Target, protein rep from Gammaproteobacteria: VRHCPICQWRFSLRWQAHFYHSLPRVAADYPDARWLFLTLTVRNCPITELGDTLTVMNAAFQRLKDRKEFRGVLGWVRTTEVTRGKDGSAHPHFHTLLMVSPSMLSGDGYVKHARWVELWRDCLRVE

Starting minibinder: MTEEEFREKKEEAKKLLRKILRKARKNNSLASVYVSDSDDEEDVIVILLAGALAELSNGNVEASFKKPS

Predicted structure:
């Protein structure tokens, strides 16, 4: 028997190839690149509304990528995690690893934590 | 790198991810930001951190990287 659980998880192999192909090339082109980890959430929602909530969050993320504060981001990896409250409600999170230019950490492009909160809130509210 | 070194770096990345997520979950704000403690974090750790994050999501992963022009 030569099968293993990891070999049977086809998606895991696909994303690994993606990362190993893409990330080293970006790193080589930007040897000074830094990283930060950005978690974006909304308030808990009923499980029956989770699909609509994720749709709203995806739209908001697309708007976030277009903001001027996002221009220093060289690449990103985003995953979705949904945790459950005791009442059975859903609490969706986007966990995003950002590869950024150094200016986003200590220069003209620096974005404070409070500014990330404002940006995400604004993106969630289309208006 | 050796197979043993790879395993050690992978465990380091998993520990880092758990630390980041613990801090993010304590934050009751709509957004949480974690910045590396070191200016010269190894590229391999960042790649392994991305992998650990994808495993957490059970395949709900998106990614995009800009190409220089």
């Amino acid at each position: 028997v030569r099968h293993c659980p990891i070999c049977q998880w086809r998606f895991s192999l696909r994303w690994q190839a993606h990362f190993y192909h893409s990330l080293p090339r970006v790193a080589a082109d930007y040897p000074d690149a830094r990283w930060l980890f950005l978690t974006l959430t909304v308030r808990n929602c009923p499980i029956t509304e989770l699909g609509d909530t994720l749709t709203v969050m995806n739209a908001a993320f697309q708007r976030l990528k277009d903001r001027k504060e996002f221009r220093g981001v060289l690449g990103w990896v985003r995953t979705t995690e949904v945790t459950r409250g005791k009442d059975g409600s859903a609490h969706p999170h986007f966990h995003t690893l950002l590869m950024v230019s150094p200016s986003m950490l200590s220069g003209d492009g620096y974005v404070k934590h409070a500014r990330w909160v404002e940006l995400w809130r604004d993106c969630l509210r289309v208006e | 790198m050796t197979e043993e070194e790879f395993r050690e770096k992978k465990e380091e990345a998993k520990k880092l991810l758990r630390k980041i997520l613990r801090k993010a979950r304590k934050n009751n704000s709509l957004a949480s930001v974690y910045v590396s403690d070191s200016d010269d974090e190894e590229d391999v750790i960042v790649i392994l951190l991305a992998g650990a994050l994808a495993e957490l999501s059970n395949g709900n992963v998106e990614a995009s990287f800009k190409k220089p022009s």

All structures and binding outcomes here are computer predictions, not measurements.

## Trial 1

The binder's second helix receives p.Leu53Met and p.Leu56Lys. Leu53 rests against target Phe37, Thr79 and His95, while Leu56 grazes target Glu81 and His95. The variant ranks far worse, so the starting design remains the incumbent. It cannot be placed reliably on the target, leaving no contacts to explain the drop.

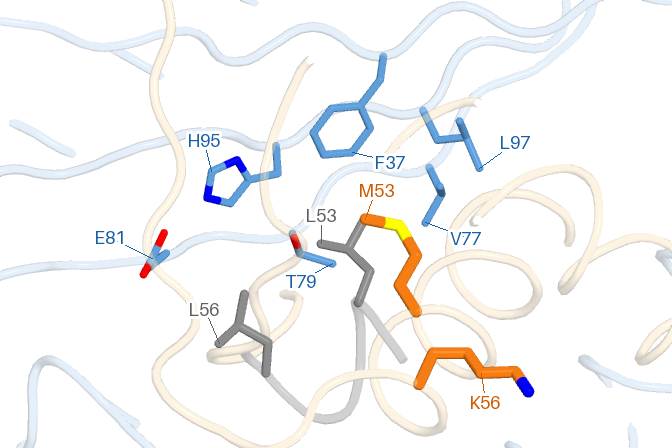
Replacements p.Leu53Met and p.Leu56Lys, old side chains gray and new ones orange, with target Phe37, Thr79, Glu81 and His95 in blue. In every panel, a dashed line is a polar contact in that particular model; a bond that most other predictions lack is treated as absent in the text.

## Trial 2

This trial pairs p.Val61Ala with p.Lys67Arg. Val61, in the binder's second strand, touches target Thr79; Lys67, in its tail, has no lasting partner. Computed binding goes down sharply, and both are discarded. The binding arrangement becomes uncertain, and neither replacement can be blamed alone.

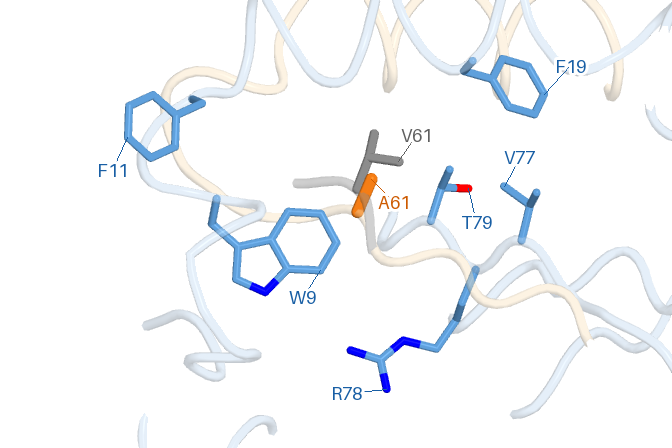
Replacement p.Val61Ala with target Val77, Arg78 and Thr79.

## Trial 3

In the second helix, p.Asp43Ala and p.Leu48Ala shorten side chains that only brush target Ala27 and Tyr20, respectively. The pair is expected to help, and the variant becomes the incumbent. Ala43 settles against target Ala27, Ala48 makes no stable contact, and binder Ser36 gains backbone hydrogen bonds to target Arg34 and Trp35. A methyl group may suit the nonpolar Ala27 better than a carboxylate does, though neither replacement is tested alone.

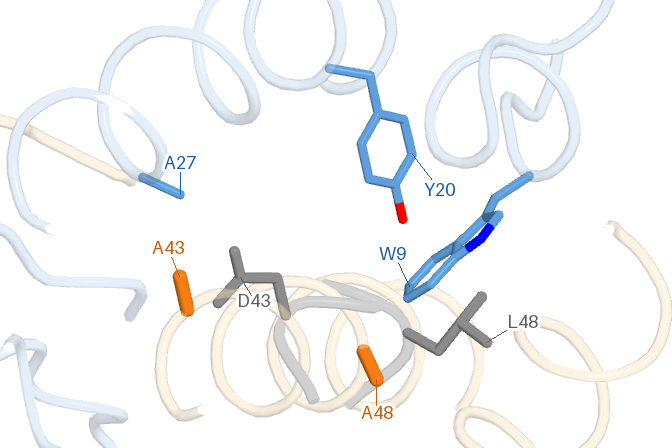
Replacements p.Asp43Ala and p.Leu48Ala with target Tyr20 and Ala27.

## Trial 4

The replacements are p.Ser32Tyr, p.Ser36Ile, p.Ser38Pro and p.Leu53Met. Ser32, in the first strand, pairs backbones with target Thr39. In the following loop, Ser36 hydrogen-bonds to target Arg34 and Trp35, and Ser38 to Arg34. Leu53 contacts target Phe37, Val77 and Thr79.

The set is predicted to improve binding, and all four are carried forward. Tyr32 keeps the backbone pairing, Ile36 adds target Leu36, and Pro38 leans on target Arg34. Met53 gives up target Val77 but reaches His95, Thr96 and Leu97. Broader nonpolar packing is a plausible shared cause, and methionine at 53 is evidently acceptable in this setting.

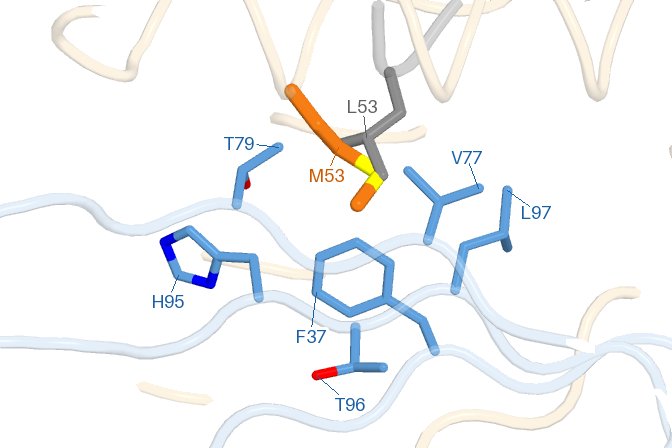
Replacement p.Leu53Met with target Phe37, Thr79, His95, Thr96 and Leu97.

## Trial 5

Here p.Ile36Tyr accompanies p.Met53Leu. Ile36 lies against target Trp35 and Leu36, and Met53 spans target Phe37, Thr79 and His95 through Leu97. The variant ranks far worse and is dropped. Tyr36 reaches target Phe37 and Leu97 but loses the backbone bond to Arg34, while Leu53 retains only target Phe37 and Thr79. Leucine's shorter reach, the bulky tyrosine or both may be responsible.

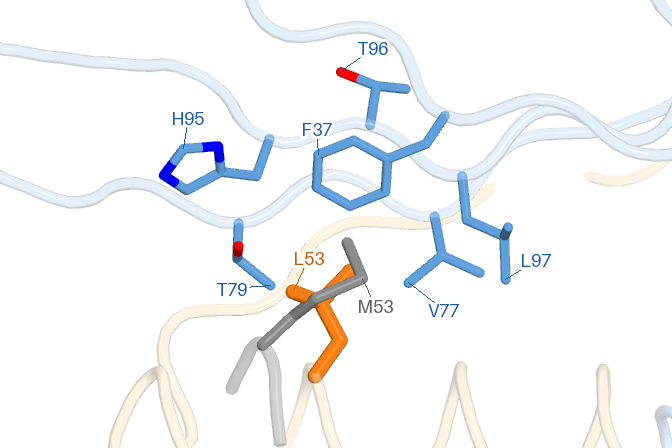
Replacement p.Met53Leu with target Phe37, Thr79, His95 and Leu97.

## Trial 6

This trial combines p.Phe6Arg, p.Tyr32Gln, p.Pro38Val and p.Glu55Asp. Phe6, in the first helix, skims target Gln16, and Glu55, in the second, skims target Gln8, Ser12 and Gln16. Tyr32 pairs with target Thr39, and Pro38 meets target Arg34.

The combination is predicted to impair binding severely, so the incumbent stays. Gln32 preserves the backbone pairing, but the other new residues find no steady partner. The binder shifts and loses contacts with target Arg34, which may account for some of the decline.

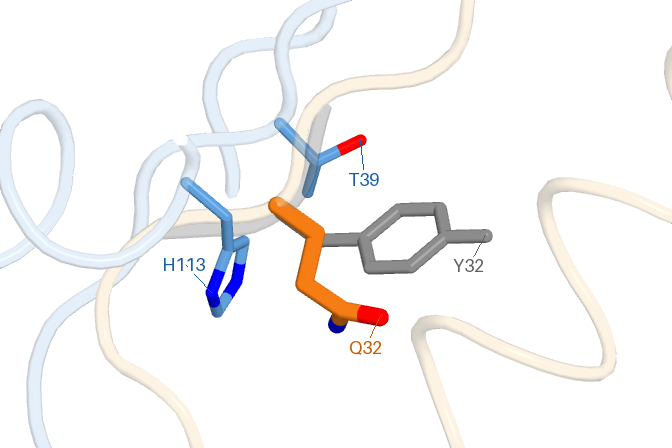
Replacement p.Tyr32Gln with target Thr39 and His113.

## Trial 7

Next come p.Glu55Leu and p.Ala63Asn. Glu55 lightly contacts target Gln8, Ser12 and Gln16; Ala63, in the second strand, sits against target Trp15 and Val77. Computed binding goes down, and neither is kept. Leu55 packs against target Gln8 and Ser12, but Asn63 loses target Trp15, and binder Lys66 unpairs from target Leu74. A polar amide may fit poorly in this hydrophobic spot and disturb the strand's end.

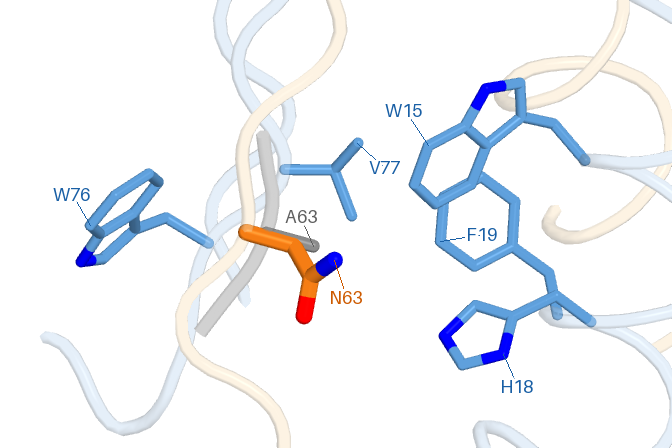
Replacement p.Ala63Asn with target Trp15, Phe19 and Val77.

## Trial 8

The binder takes p.Leu30Phe and p.Glu41Trp. Loop residue Leu30 hydrogen-bonds to target Thr41 and touches Val42 and Arg121. Glu41, in the second helix, forms a salt bridge with target Arg34 and a hydrogen bond to the Trp35 backbone.

The pair is expected to hurt and is set aside. Phe30 trades target Arg121 for Arg43, while Trp41 still touches target Trp35 but makes neither polar interaction. Aromatic bulk probably cannot make up for the lost carboxylate, although Phe30 may also contribute.

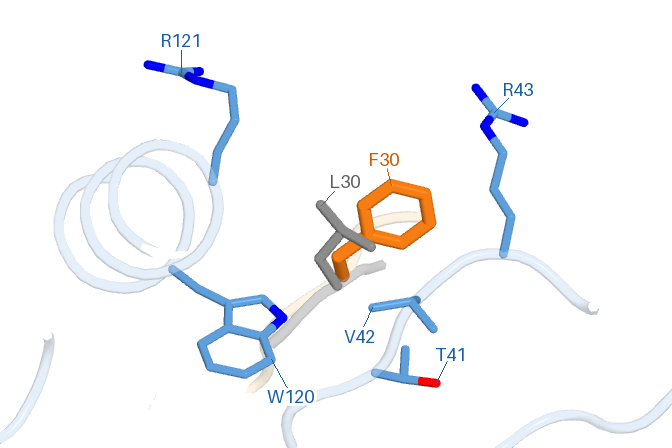
Replacement p.Leu30Phe with target Thr41, Val42, Arg43 and Arg121.

## Trial 9

The second strand receives p.Val61Ala and p.Ser64Phe. Val61 touches target Trp15 and Thr79, and Ser64 lies on target Trp76 and pairs with its backbone. Together they are predicted to boost binding, giving a new incumbent. Ala61 keeps only target Trp15, Phe64 maintains both Trp76 interactions, and binder Met1 and Glu3 now engage target Tyr20. A phenyl ring may cover tryptophan better than serine does, but its effect is not isolated. Despite trial 2, alanine can be accommodated at 61.

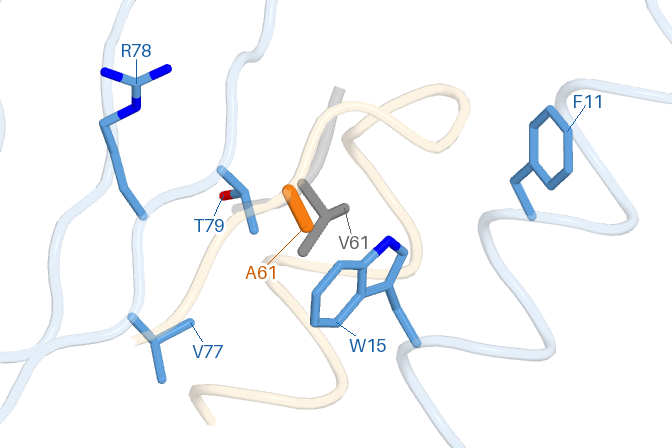
Replacement p.Val61Ala with target Trp15 and Thr79.

## Trial 10

Replacements p.Phe6Trp and p.Asn58His alter a helix residue resting on target Tyr20 and a loop residue resting on target Gln8. The variant ranks worse, and the incumbent stands. Both new rings keep those partners, but binder Met1 and Glu3 lose their hydrogen bonds to Tyr20. Whether that loss explains the result is unclear.

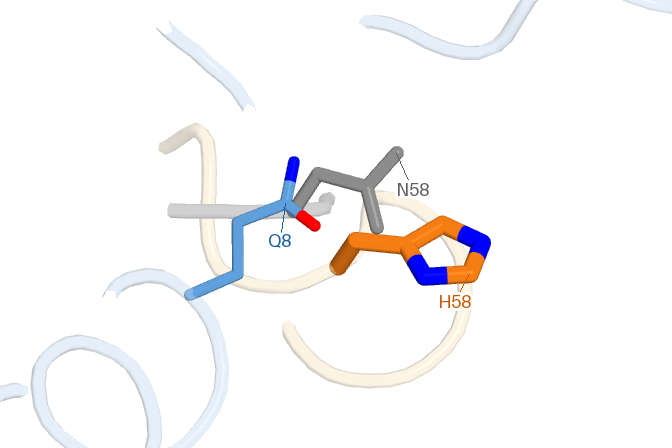
Replacement p.Asn58His with target Gln8.

## Trial 11

This trial introduces p.Glu3Phe, p.Ala50Asp, p.Leu56Phe and p.Ala61Gln. The old residues contact target Tyr20, Phe19, Glu81 and Trp15, respectively. The set is predicted to diminish binding greatly and is rejected. No dependable complex emerges. Burying a charged aspartate beside target Phe19 is one possible cause, but any of the four could matter.

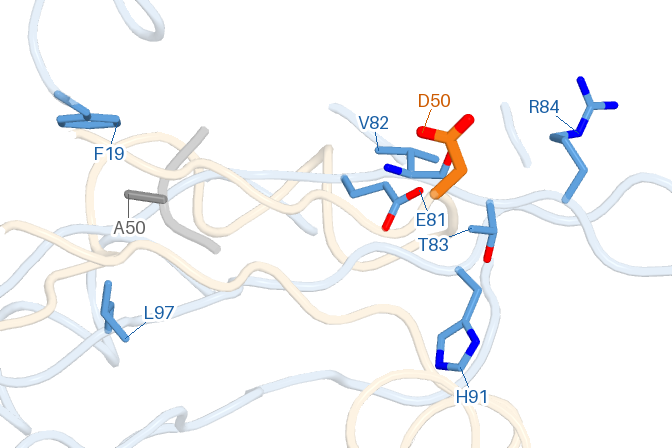
Replacement p.Ala50Asp, overlaid on the incumbent's pose, with target Phe19, Glu81 and Leu97.

## Trial 12

Here p.Leu30Pro comes with p.Val46Ile. Leu30 contacts target Thr41 and Val42, and Val46, in the second helix, meets target Trp35. The variant ranks about the same, so the incumbent is retained. Pro30 keeps the backbone bond to target Thr41 while packing instead against Val117 and Arg121, and Ile46 stays on target Trp35. These nonpolar exchanges seem to offer roughly equivalent contacts.

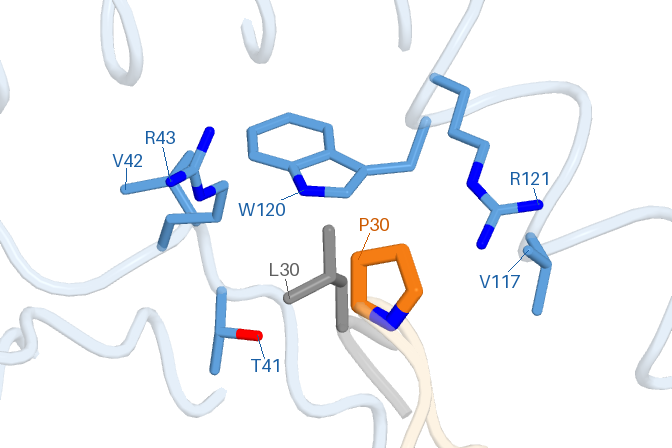
Replacement p.Leu30Pro with target Thr41, Val117 and Arg121.

## Trial 13

The replacements are p.Tyr34Leu, p.Ile36Met, p.Glu55Lys and p.Asn58Ser. Tyr34 and Ile36 pair backbones with target Phe37 and Trp35, while Glu55 and Asn58 touch target Gln16 and Gln8. Computed binding goes down steeply, and none is kept. The binder's placement is too uncertain to reveal why, though changing two residues along the first strand's pairing could unsettle it.

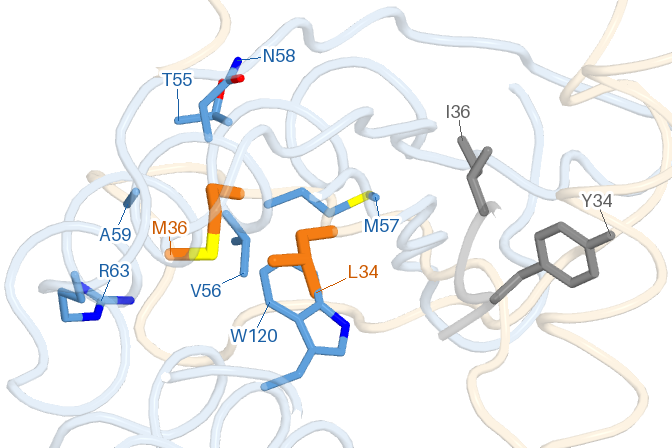
Replacements p.Ile36Met and p.Tyr34Leu, overlaid on the incumbent's pose, with target Val56, Met57, Arg63 and Trp120.

## Trial 14

The second helix takes p.Ala50Met and p.Leu56Arg, where Ala50 touches target Phe19 and Leu56 touches target Glu81. Predicted binding is essentially unchanged, and the incumbent stays. Met50 extends to target Leu23, Trp35, Val77 and Leu97, and Arg56 forms a salt bridge with Glu81. Contacts lost between the binder's N-terminus and target Tyr20 may offset these gains. Position 50 appears to have room for a larger nonpolar side chain.

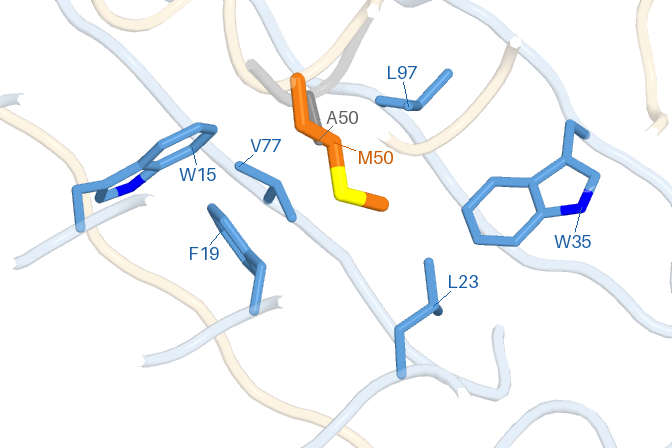
Replacement p.Ala50Met with target Phe19, Leu23, Trp35, Val77 and Leu97.

## Trial 15

This trial joins p.Ala54His and p.Asn58Gln. Ala54, in the second helix, nestles against target Trp15, Gln16 and Phe19, with a backbone hydrogen bond to Ser12; Asn58 meets target Gln8. The pair is expected to hurt badly and is discarded. The binder moves, His54 lands on target Trp9, and Gln58 has no stable partner. The likely reason is that histidine cannot fit alanine's space.

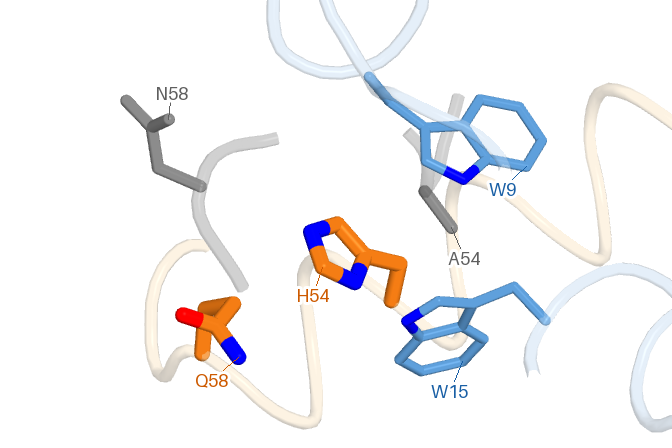
Replacements p.Ala54His and p.Asn58Gln, with the incumbent overlaid on the new pose, alongside target Trp9 and Trp15.

## Trial 16

The binder receives p.Leu21Lys and p.Phe64Asn. Leu21, in the first helix, contacts target Thr39 and His95, and Phe64 lies along target Trp76. The variant ranks worse and is not adopted. Lys21 gains a salt bridge to target Glu81 but leaves Thr39, while Asn64 keeps its pairing and contact with Trp76. Reduced hydrophobic coverage at either site may outweigh the new charge pair.

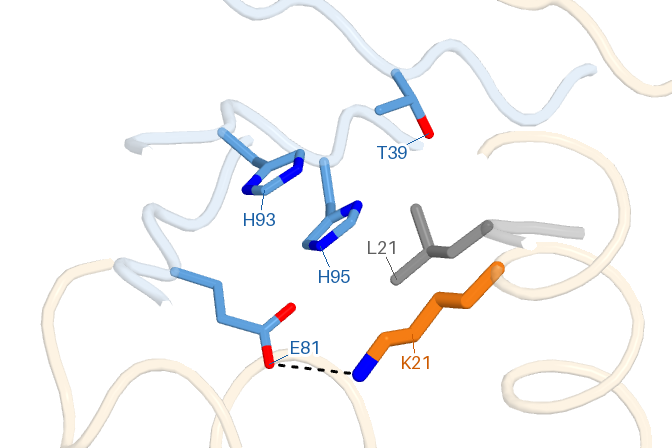
Replacement p.Leu21Lys with target Thr39, Glu81 and His95.

## Final design

The best design is the incumbent from trial 9: MTEEEFREKKEEAKKLLRKILRKARKNNSLAYVYVIDPDDEEAVIVIALAGAMAELSNGNAEAFFKKPS

It ranks far better than the start and carries p.Ser32Tyr, p.Ser36Ile, p.Ser38Pro, p.Asp43Ala, p.Leu48Ala, p.Leu53Met, p.Val61Ala and p.Ser64Phe.

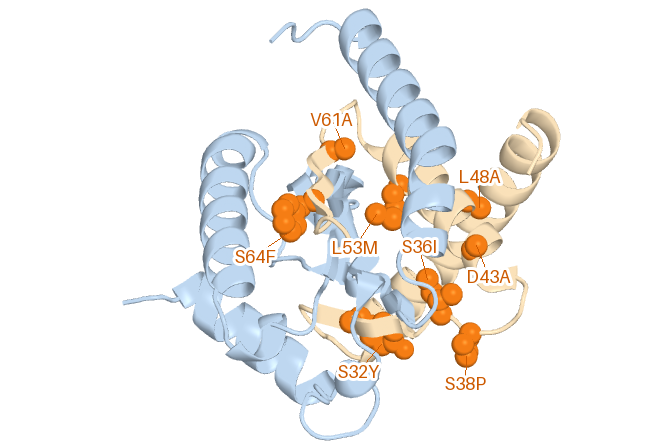
The final complex, target pale blue and binder pale orange, with side chains that differ from the start as orange spheres.

## What the predictions favor

The predictions favor a binder that pairs backbones with two stretches of the target. Binder positions 30, 32, 34 and 36 follow target Thr41, Thr39, Phe37 and Trp35, while 60, 62, 64 and 66 follow target Thr80, Arg78, Trp76 and Leu74.

Side-chain preferences are inferences, since replacements always come in groups. They lean nonpolar: methionine at 53 for the target's Phe37, His95 and Leu97 patch, isoleucine at 36 for Trp35, phenylalanine at 64 for Trp76, leucine at 21 for Thr39 and His95, and proline at 38 beside Arg34. Alanine suits binder positions 43, 54 and 63, and position 50 accepts alanine or methionine. Binder glutamates complement target Arg34 and Arg78.

The predictions argue against bulk at 54, a negative charge at 50, polar side chains at 21, 63 or 64, and replacements that loosen the hold on target Arg34, even when they add contacts elsewhere.